A binder to this site on orotidine 5'-phosphate decarboxylase from Hyphomicrobiales has a mixed chemical problem to solve. Hydrophobic side chains lie among lysines, arginine and aspartates, and glycine-containing loops leave backbone exposed. Covering the greasy parts pays only if the polar groups buried with them still find partners. The structures described here, and every effect on binding, come from a structure prediction model and are best read as plausible estimates, since nothing has been measured.

The target sequence is: MQKSMRNRLIVGLDVPDIKSAESIVSQLEDTVIFYKIGYQLAFSGGLDFAKTLISYGKKVFLDMKLLDIDNTISRAIDNILCIGISMLTLHAYPKVMRSAVDAAKGTDLCLLGVTVLTSMNTNDLRDAGYHDTVKALVLKRAKQARDIGMGGIVASAAEAFALRLVIGNKMALITPGIRLQKHTNDDQKRVMKPSEAIKLGASHLVVGRPIIQNKNPKQAALAILKNMDSCSSS

The starting nanobody is: QVQLQESGGGLVQPGGSLRLSCAASGSTISTYRVGWYRQAPGKQRELVAAIVNGRPIIYADSVKGRFTISRDNAKNTVYLQMNSLKPEDTAVYYCTADNTSSVEEYWGQGTQVTVSS

Here is the predicted structure of the unmutated complex.
């Protein structure tokens, strides 16, 4: 059985309850093997659902963007390891990243740094007391994540090329907001196709609504996987 | 690059035992998540068991208490001990190794297990 782009496609289960999530996962079958659980589903029984997915052999990305004091992070990671989570986000503050890396040492948990939330601009950073531009801070945090030994980072597809140069070829680079076509209610973001994001250096793509709100989620996922695979032929 | 080779499959009577082996070559797999999957004719592939450093061993509910996964790092090999076999365990069993951060995934060719009287 040959490897496929399925390891690089992460489907965001941004739905309000487990019943909805179960329906989507059932329809996707073997096509999707990697799911993201964020705040919405996590607070509706999503951690128990993550255990179920893992028992089926699926990988789970727990997108909780942890930020807390050292001991709290370390104890949270101990429990997250016991669930079997494959990926976990933290805000990319060096002290938080060091605590997390130490707690996960020797395990396969991929710790992901969130550098600057994609909804923030340079004025938002200034309001928060930063002197840096968004671009400068994103690069600074990526270097810190690399040096501390994080498993990867989350960033926009537009940032992927520059970030890949900084973090090298071994770290994961996770890009959300991927779709095949622009959707009118997505207002103003440049649409990045799956193959383009991979070409720019993304290791994993997060896709939500284009799959989970499709009448045929499996066909939507297959179309995305086919586009992803088109860049691997050269 | 890692190559995986399964062995130990065969025909066995209900209630019997088999031990599957997954020998890795090309690179050490001690840091990979190693799993056994199975696929019966006309059915979807399903996880049987998985092992990785620093994590609880995962077993499918259908095999808990009957199957045991283990590893021998010196031999770069993972084993699946299958006891109290049932006709429902009849399938091709595949060994896998993967690393999520580097996007590595390897599969063996599979070994047939047939449980019948």
């Amino acid at each position: 059985m040959q490897k496929s782009m399925r390891n690089r496609l992460i489907v965001g289960l941004d739905v309000p309850d487990i019943k909805s999530a179960e329906s989507i996962v059932s329809q996707l079958e073997d096509t999707v093997i990697f799911y993201k659980i964020g705040y919405q589903l996590a607070f509706s029984g999503g951690l128990d659902f993550a255990k179920t997915l893992i028992s089926y052999g699926k990988k789970v990305f727990l997108d909780m963007k942890l930020l807390d004091i050292d001991n709290t992070i370390s104890r949270a990671i101990d429990n997250i390891l016991c669930i079997g989570i494959s990926m976990l986000t933290l805000h990319a503050y060096p002290k938080v990243m060091r605590s997390a890396v130490d707690a996960a040492k020797g395990t396969d948990l991929c710790l992901l740094g969130v550098t600057v939330l994609t909804s923030m601009n340079t004025n938002d950073l200034r309001d928060a007391g930063y002197h840096d531009t968004v671009k400068a801070l994103v690069l600074k945090r990526a270097k810190q994540a690399r040096d501390i030994g994080m498993g990867g980072i989350v960033a926009s597809a537009a940032e992927a090329f520059a970030l890949r140069l900084v973090i090298g070829n071994k770290m994961a680079l996770i890009t959300p907001g991927i779709r095949l076509q622009k959707h009118t209610n997505d207002d103003q973001k440049r649409v990045m196709k799956p193959s383009e994001a991979i070409k720019l250096g993304a290791s994993h793509l997060v896709v939500g609504r284009p799959i989970i709100q499709n009448k045929n989620p499996k066909q939507a996922a297959l179309a995305i996987l086919k586009n992803m695979d088109s860049c691997s032929s050269s | 690059q890692v190559q995986l080779q399964e062995s130990g499959g065969g025909l066995v009577q209900p209630g019997g035992s088999l031990r599957l082996s997954c020998a890795a070559s090309g690179s050490t797999i001690s840091t990979y998540r190693v799993g056994w999957y199975r696929q019966a004719p006309g059915k979807q592939r399903e996880l049987v068991a998985a092992i990785v450093n620093g994590r609880p061993i995962i077993y499918a509910d259908s095999v808990k208490g009957r199957f045991t996964i283990s590893r021998d790092n010196a031999k770069n090999t993972v084993y699946l001990q299958m006891n109290s076999l049932k006709p429902e365990d009849t399938a091709v069993y595949y060994c896998t190794a993967d690393n999520t951060s580097s996007v590595e995934e390897y599969w063996g060719q599979g070994t047939q297990v047939t449980v019948s009287s």

Residues are numbered sequentially along each chain, without an antibody numbering scheme. Each round makes swaps in the nanobody and compares the result with the parent sequence, the best design up to that point. Because the swaps come in pairs, an outcome belongs to both.

Round 1 changes N to L at position 99 and T to V at position 100, both in CDR3. N99 has no stable partner, while T100 rests on target F34 and M87 and hydrogen-bonds to K59. Predicted affinity rises, and both swaps are kept. V100 gives up that hydrogen bond but packs against all these residues and retains its backbone bond to target H204; L99 makes no consistent contact. Replacing a hydroxyl with a methyl plausibly suits this largely nonpolar patch.

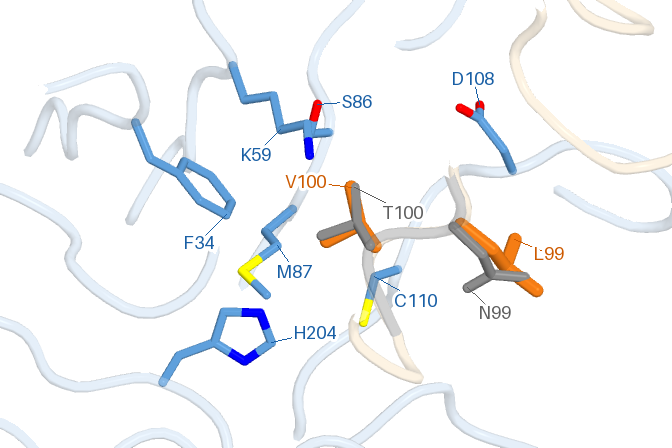
Binder swaps T to V at 100 and N to L at 99 near target F34, K59 and M87, with old side chains gray, new ones orange and target residues blue. These views use one predicted model apiece and draw its polar contacts as dashes; a bond that most other predictions lack is treated as absent in the text.

Round 2 changes P to A at position 56 in CDR2 and E to D at position 104 in CDR3. P56 touches target C82, and E104 has no regular partner. The pair is expected to help and joins the parent sequence. A56 still meets C82, and D104 forms a salt bridge to target K3, although this does not persist in later models. Binder N53 also gains a hydrogen bond to the backbone of target L81, taking over from binder R55. Removing proline may let CDR2 settle differently.

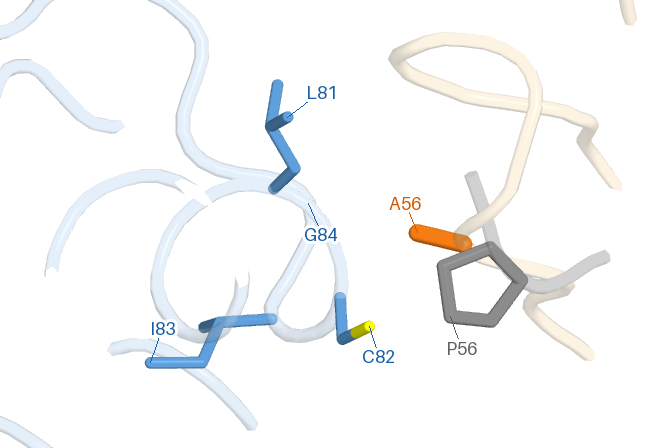
P to A at binder position 56, beside target L81, C82 and G84.

Round 3 changes V to I at position 52 and N to K at position 53, both in CDR2. V52 lies against target G84, while N53 hydrogen-bonds to the backbone of target L81, I85 and L109 and, through its own backbone, to D108. The variant scores far below the parent. No reliable pose emerges, so its contacts cannot be read. One possibility is that lysine cannot replace a compact amide that both donates and accepts hydrogen bonds.

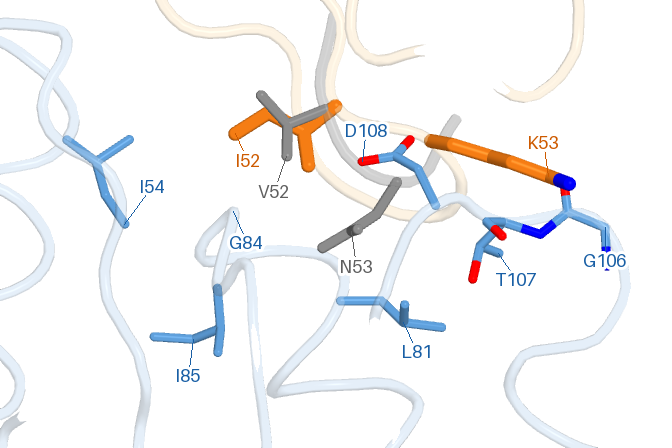
N to K at 53 and V to I at 52, laid onto the parent's pose near target L81, G84, I85 and D108.

Round 4 changes A to L at position 56 and E to G at position 105 in CDR3. A56 sits on target C82, and E105 hydrogen-bonds to target N7. Predicted affinity falls. Despite its size, L56 only grazes the target, G105 loses the bond to N7, and binder R55 slips off L81 and C82. Leucine may fit the CDR2 turn poorly, but the lost polar contact could matter as much.

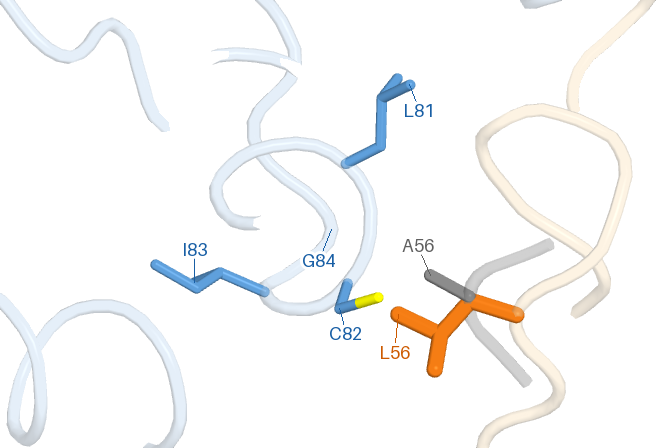
A to L at binder position 56, with target L81, C82, I83 and G84.

Round 5 changes R to Y at position 55 in CDR2 and L to R at position 99. R55 lies across target L81 and C82, whereas L99 just brushes D108. This design underperforms in silico. Y55 keeps only the L81 contact, and R99 finds no lasting partner despite the nearby aspartate. A rigid ring may follow this helix surface less well than a flexible chain.

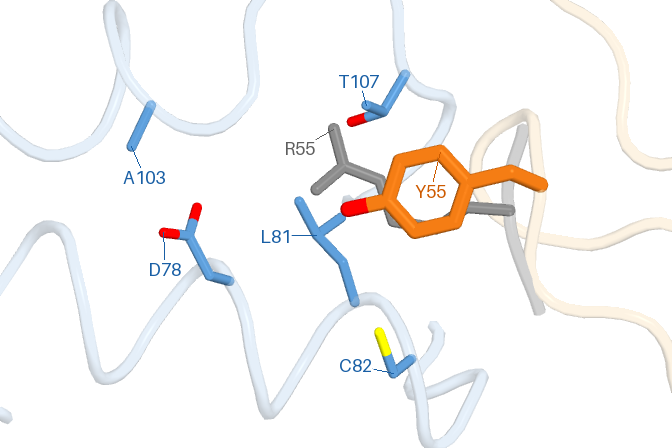
R to Y at binder position 55, near target D78, L81 and C82.

Round 6 changes S to A at position 101 and S to T at position 102, both in CDR3. S101 touches target C110, and S102 scarcely reaches K3. The swaps are predicted to be helpful and are carried forward. A101 stays on C110, while T102 now packs against target K170. Shedding a hydroxyl beside cysteine and adding a methyl beside lysine could each improve nonpolar contact with little change in bulk.

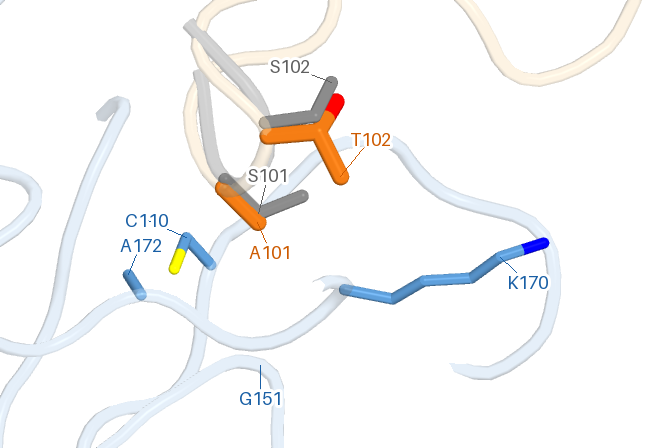
S to A at 101 and S to T at 102, near target C110, G151, K170 and A172.

Round 7 changes R to K at position 33 in CDR1 and I to W at position 58 in CDR2. R33 lies along target K59, and I58 meets target I54. Predicted affinity falls sharply. W58 reaches target K51 as well as I54, but K33 hardly engages the target and binder V100 loses contact with K59. Preserving the charge at 33 may be insufficient, or the indole may disturb how the nanobody sits.

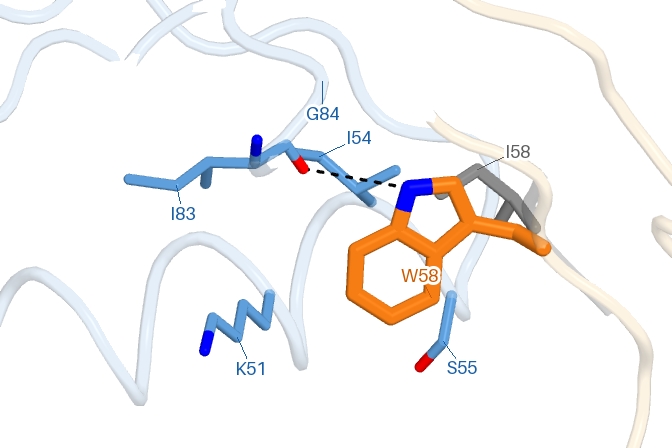
I to W at binder position 58, near target K51, I54 and S55.

Round 8 changes V to N at position 52 and N to L at position 53. In the parent, V52 touches target G84 and N53 bonds to the surrounding target backbone. The variant scores below the parent sequence. N52 makes only glancing contact, and L53 rests on G84 without hydrogen bonds. Binder R55 gains a salt bridge to target D78, but C82 is left uncovered. Moving the amide along the loop apparently fails to reproduce its role.

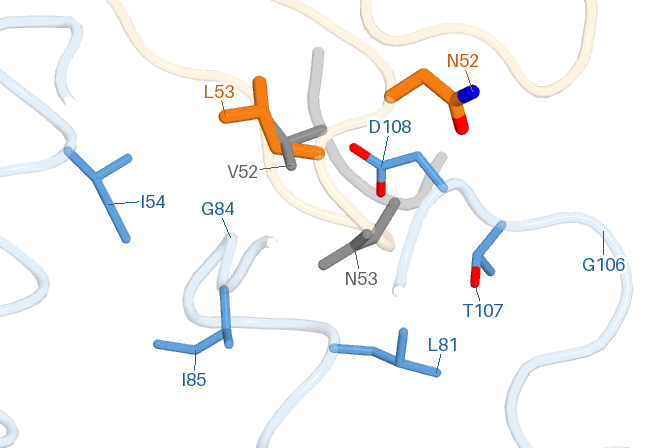
N to L at 53 and V to N at 52, near target L81, G84, I85 and D108.

Round 9 changes I to F at position 58 and T to Y at position 102, whose parent residues touch target I54 and K170, respectively. The pair is expected to hurt. F58 spreads over target K51, I54, S55 and G84, and Y102 remains on K170. These contacts do not explain the decline, though this is another aromatic at 58 whose wider reach brings no predicted gain for the design.

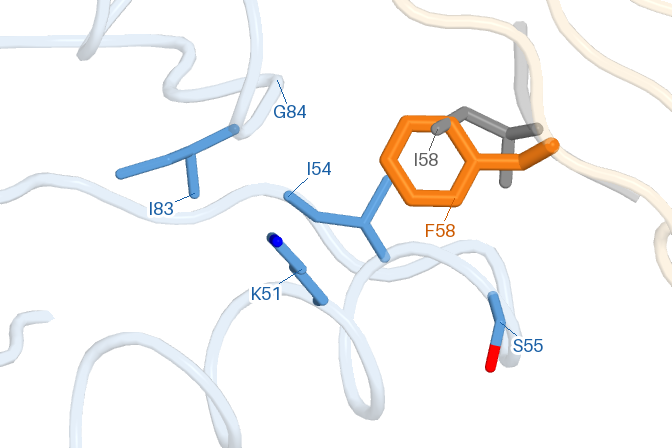
I to F at binder position 58, with target K51, I54, S55 and G84.

Round 10 changes N to Y at position 53 and V to F at position 103 in CDR3. N53 holds its backbone network, and V103 leans on target R8. The design underperforms badly in silico. Y53 bonds to the backbone of target G84 and I85 but no longer to L81 or L109, while F103 adds contact with K3 and S203. Binder T31, V52 and R55 each lose packing, suggesting that the larger ring at 53 displaces its neighbours.

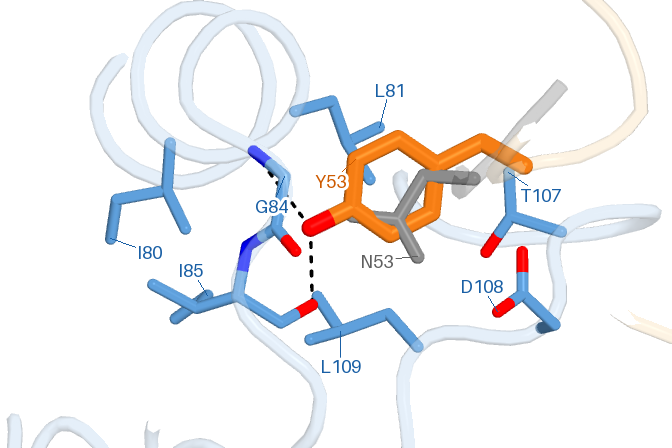
N to Y at binder position 53, among target L81, G84, I85, D108 and L109.

Round 11 changes R to K at position 55 and V to N at position 100. R55 covers target L81 and C82, and V100 sits on F34, K59 and M87. The combination is predicted to be very harmful. K55 retains only L81, while N100 turns away to hydrogen-bond with target S86 and D108, abandoning the backbone bond to H204 too. The new polar bonds probably cannot repay the loss of hydrophobic packing.

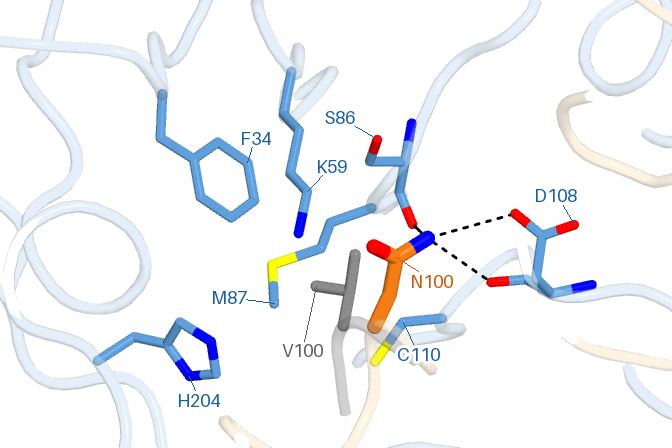
V to N at binder position 100, near target F34, S86, M87 and D108.

Round 12 changes N to H at position 53 and A to D at position 101, replacing the amide bonded to target backbone and the methyl on target C110. Predicted affinity drops steeply. H53 preserves the bonds to I85 and L109 and adds one to D108, but loses that to L81. D101 stays against C110, and binder T102 leaves K170. An oversized ring and a carboxylate with no charged partner are both plausible causes.

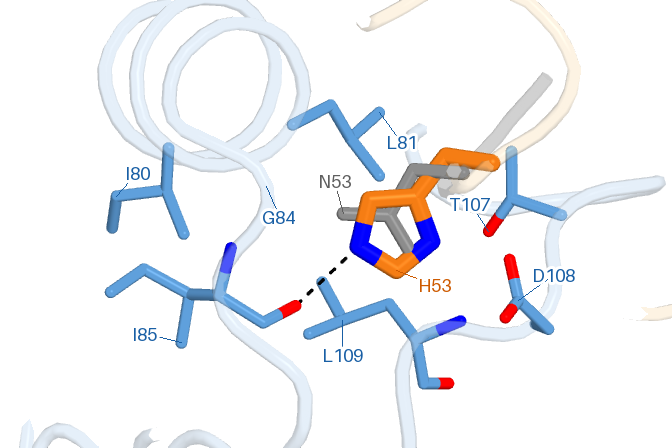
N to H at binder position 53, among target L81, I85, D108 and L109.

Round 13 changes R to G at position 33 and V to E at position 100. Both old residues touch target K59, and V100 also covers F34 and M87. The result scores below the parent. G33 is almost out of contact, whereas E100 keeps the hydrophobic packing and forms salt bridges to target K3 and K59. The cost of desolvating glutamate, or the removal of arginine, may outweigh these attractions.

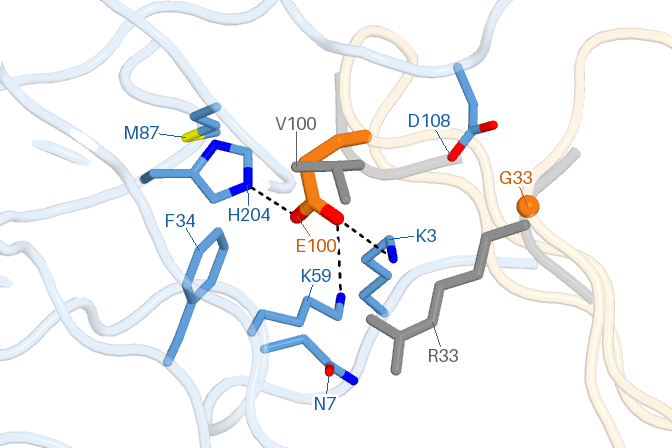
V to E at 100 and R to G at 33, near target K3, F34, K59 and M87.

Round 14 changes R to H at position 33 and V to L at position 52, where the parent touches target K59 and G84, respectively. These swaps are predicted to be harmful. H33 trades K59 for a hydrogen bond to target D108, and L52 remains on G84. As with lysine and glycine at 33, packing against K59 is lost, which may be the common weakness.

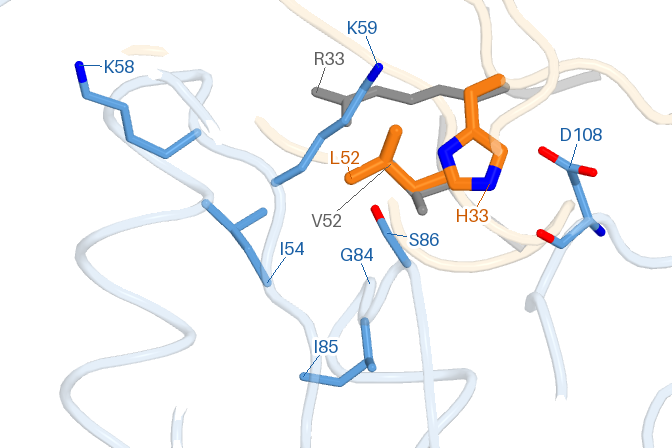
R to H at 33 and V to L at 52, near target K59, G84 and D108.

Round 15 changes N to Y at position 53 and D to S at position 98 in CDR3. N53 bonds to the target backbone, and D98 forms a salt bridge with target K59. The variant scores well below the parent. S98 has no dependable contact, and Y53 again lacks the bonds to L81 and L109 while binder T31, V52 and R55 lose packing. The recurrence with a different partner swap points to tyrosine as the source of that rearrangement.

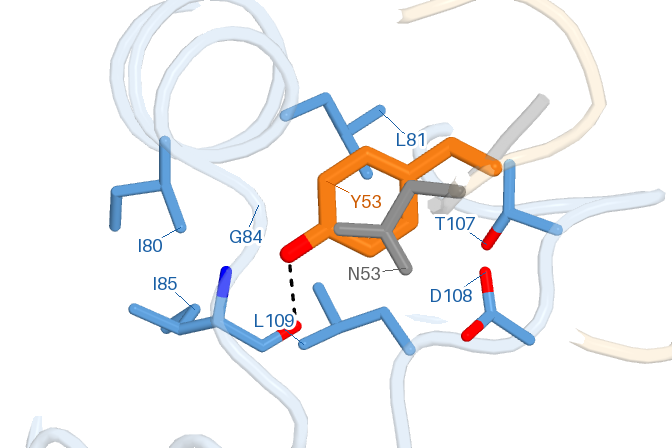
N to Y at binder position 53, with target L81, G84, I85, T107 and L109.

Round 16 changes D to N at position 98 and E to I at position 105, replacing the acids that pair with target K59 and N7. Together they are expected to hurt. N98 makes only marginal contact with K59, and I105 touches N7 without hydrogen bonding. Binder R33 now lies close to the like-charged K59, so the aspartate may have been offsetting their repulsion.

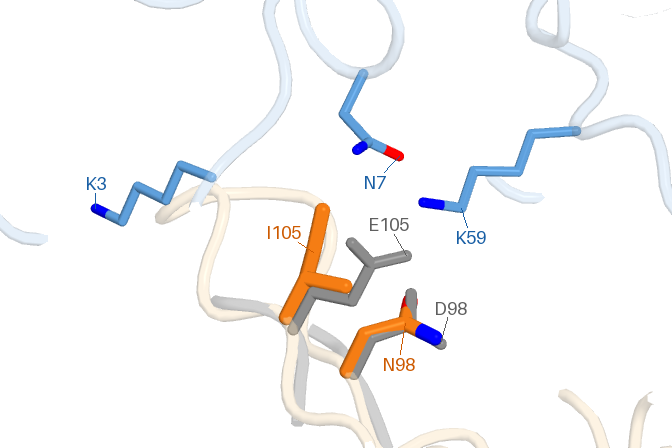
E to I at 105 and D to N at 98, with target K3, N7 and K59.

Round 17 changes I to T at position 58 and D to E at position 104. I58 touches target I54, and D104 by now has no persistent partner. The pair is predicted to be harmless but offers no clear gain, so the parent stays. T58 contacts target I54 and S55, and E104 remains unengaged. Position 58 appears to tolerate a smaller, more polar branched residue.

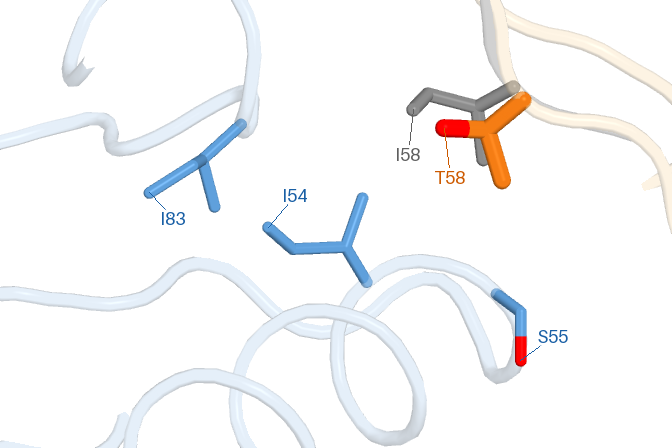
I to T at binder position 58, near target I54, S55 and I83.

The best design carries the swaps of rounds 1, 2 and 6: A56, L99, V100, A101, T102 and D104. It scores far above the starting nanobody, and its interface is modelled with confidence.

Its sequence is: QVQLQESGGGLVQPGGSLRLSCAASGSTISTYRVGWYRQAPGKQRELVAAIVNGRAIIYADSVKGRFTISRDNAKNTVYLQMNSLKPEDTAVYYCTADLVATVDEYWGQGTQVTVSS

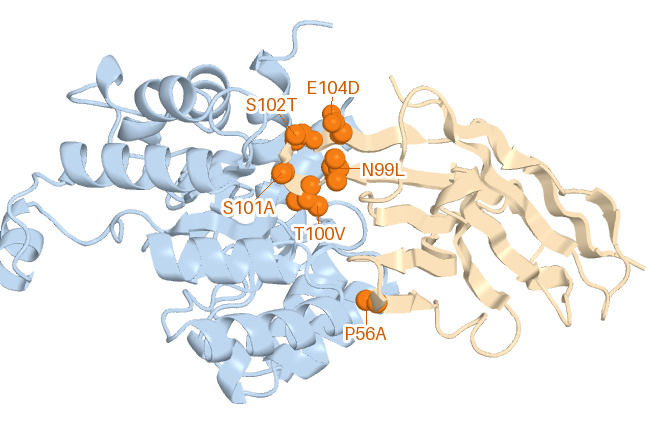
The whole final complex, with the target pale blue, the binder pale orange and side chains that differ from the start as orange spheres.

The predictions favor a binder that fits this target with compact side chains. In CDR2, asparagine at 53 matches the backbone of target L81, I85 and L109, and every design that replaces it fares worse. Around it, the preferred arrangement has valine at 52 on target G84, arginine at 55 across L81 and C82, alanine at 56, and isoleucine or threonine at 58 against I54. In CDR3, valine at 100 covers target F34, K59 and M87, with alanine at 101 on C110 and threonine at 102 on K170. The favored designs also keep D98 and R33 beside target K59, and E105 bonded to target N7.

The models argue against rings at 53 or 58, an amide or acid at 100, and removal of the acids at 98 and 105, although no single swap is tested alone. Added contacts, even salt bridges, often accompany lower predicted affinity here, so what the predictions favor is modest nonpolar refinement that leaves the backbone hydrogen bonds and the K59 salt bridge in place.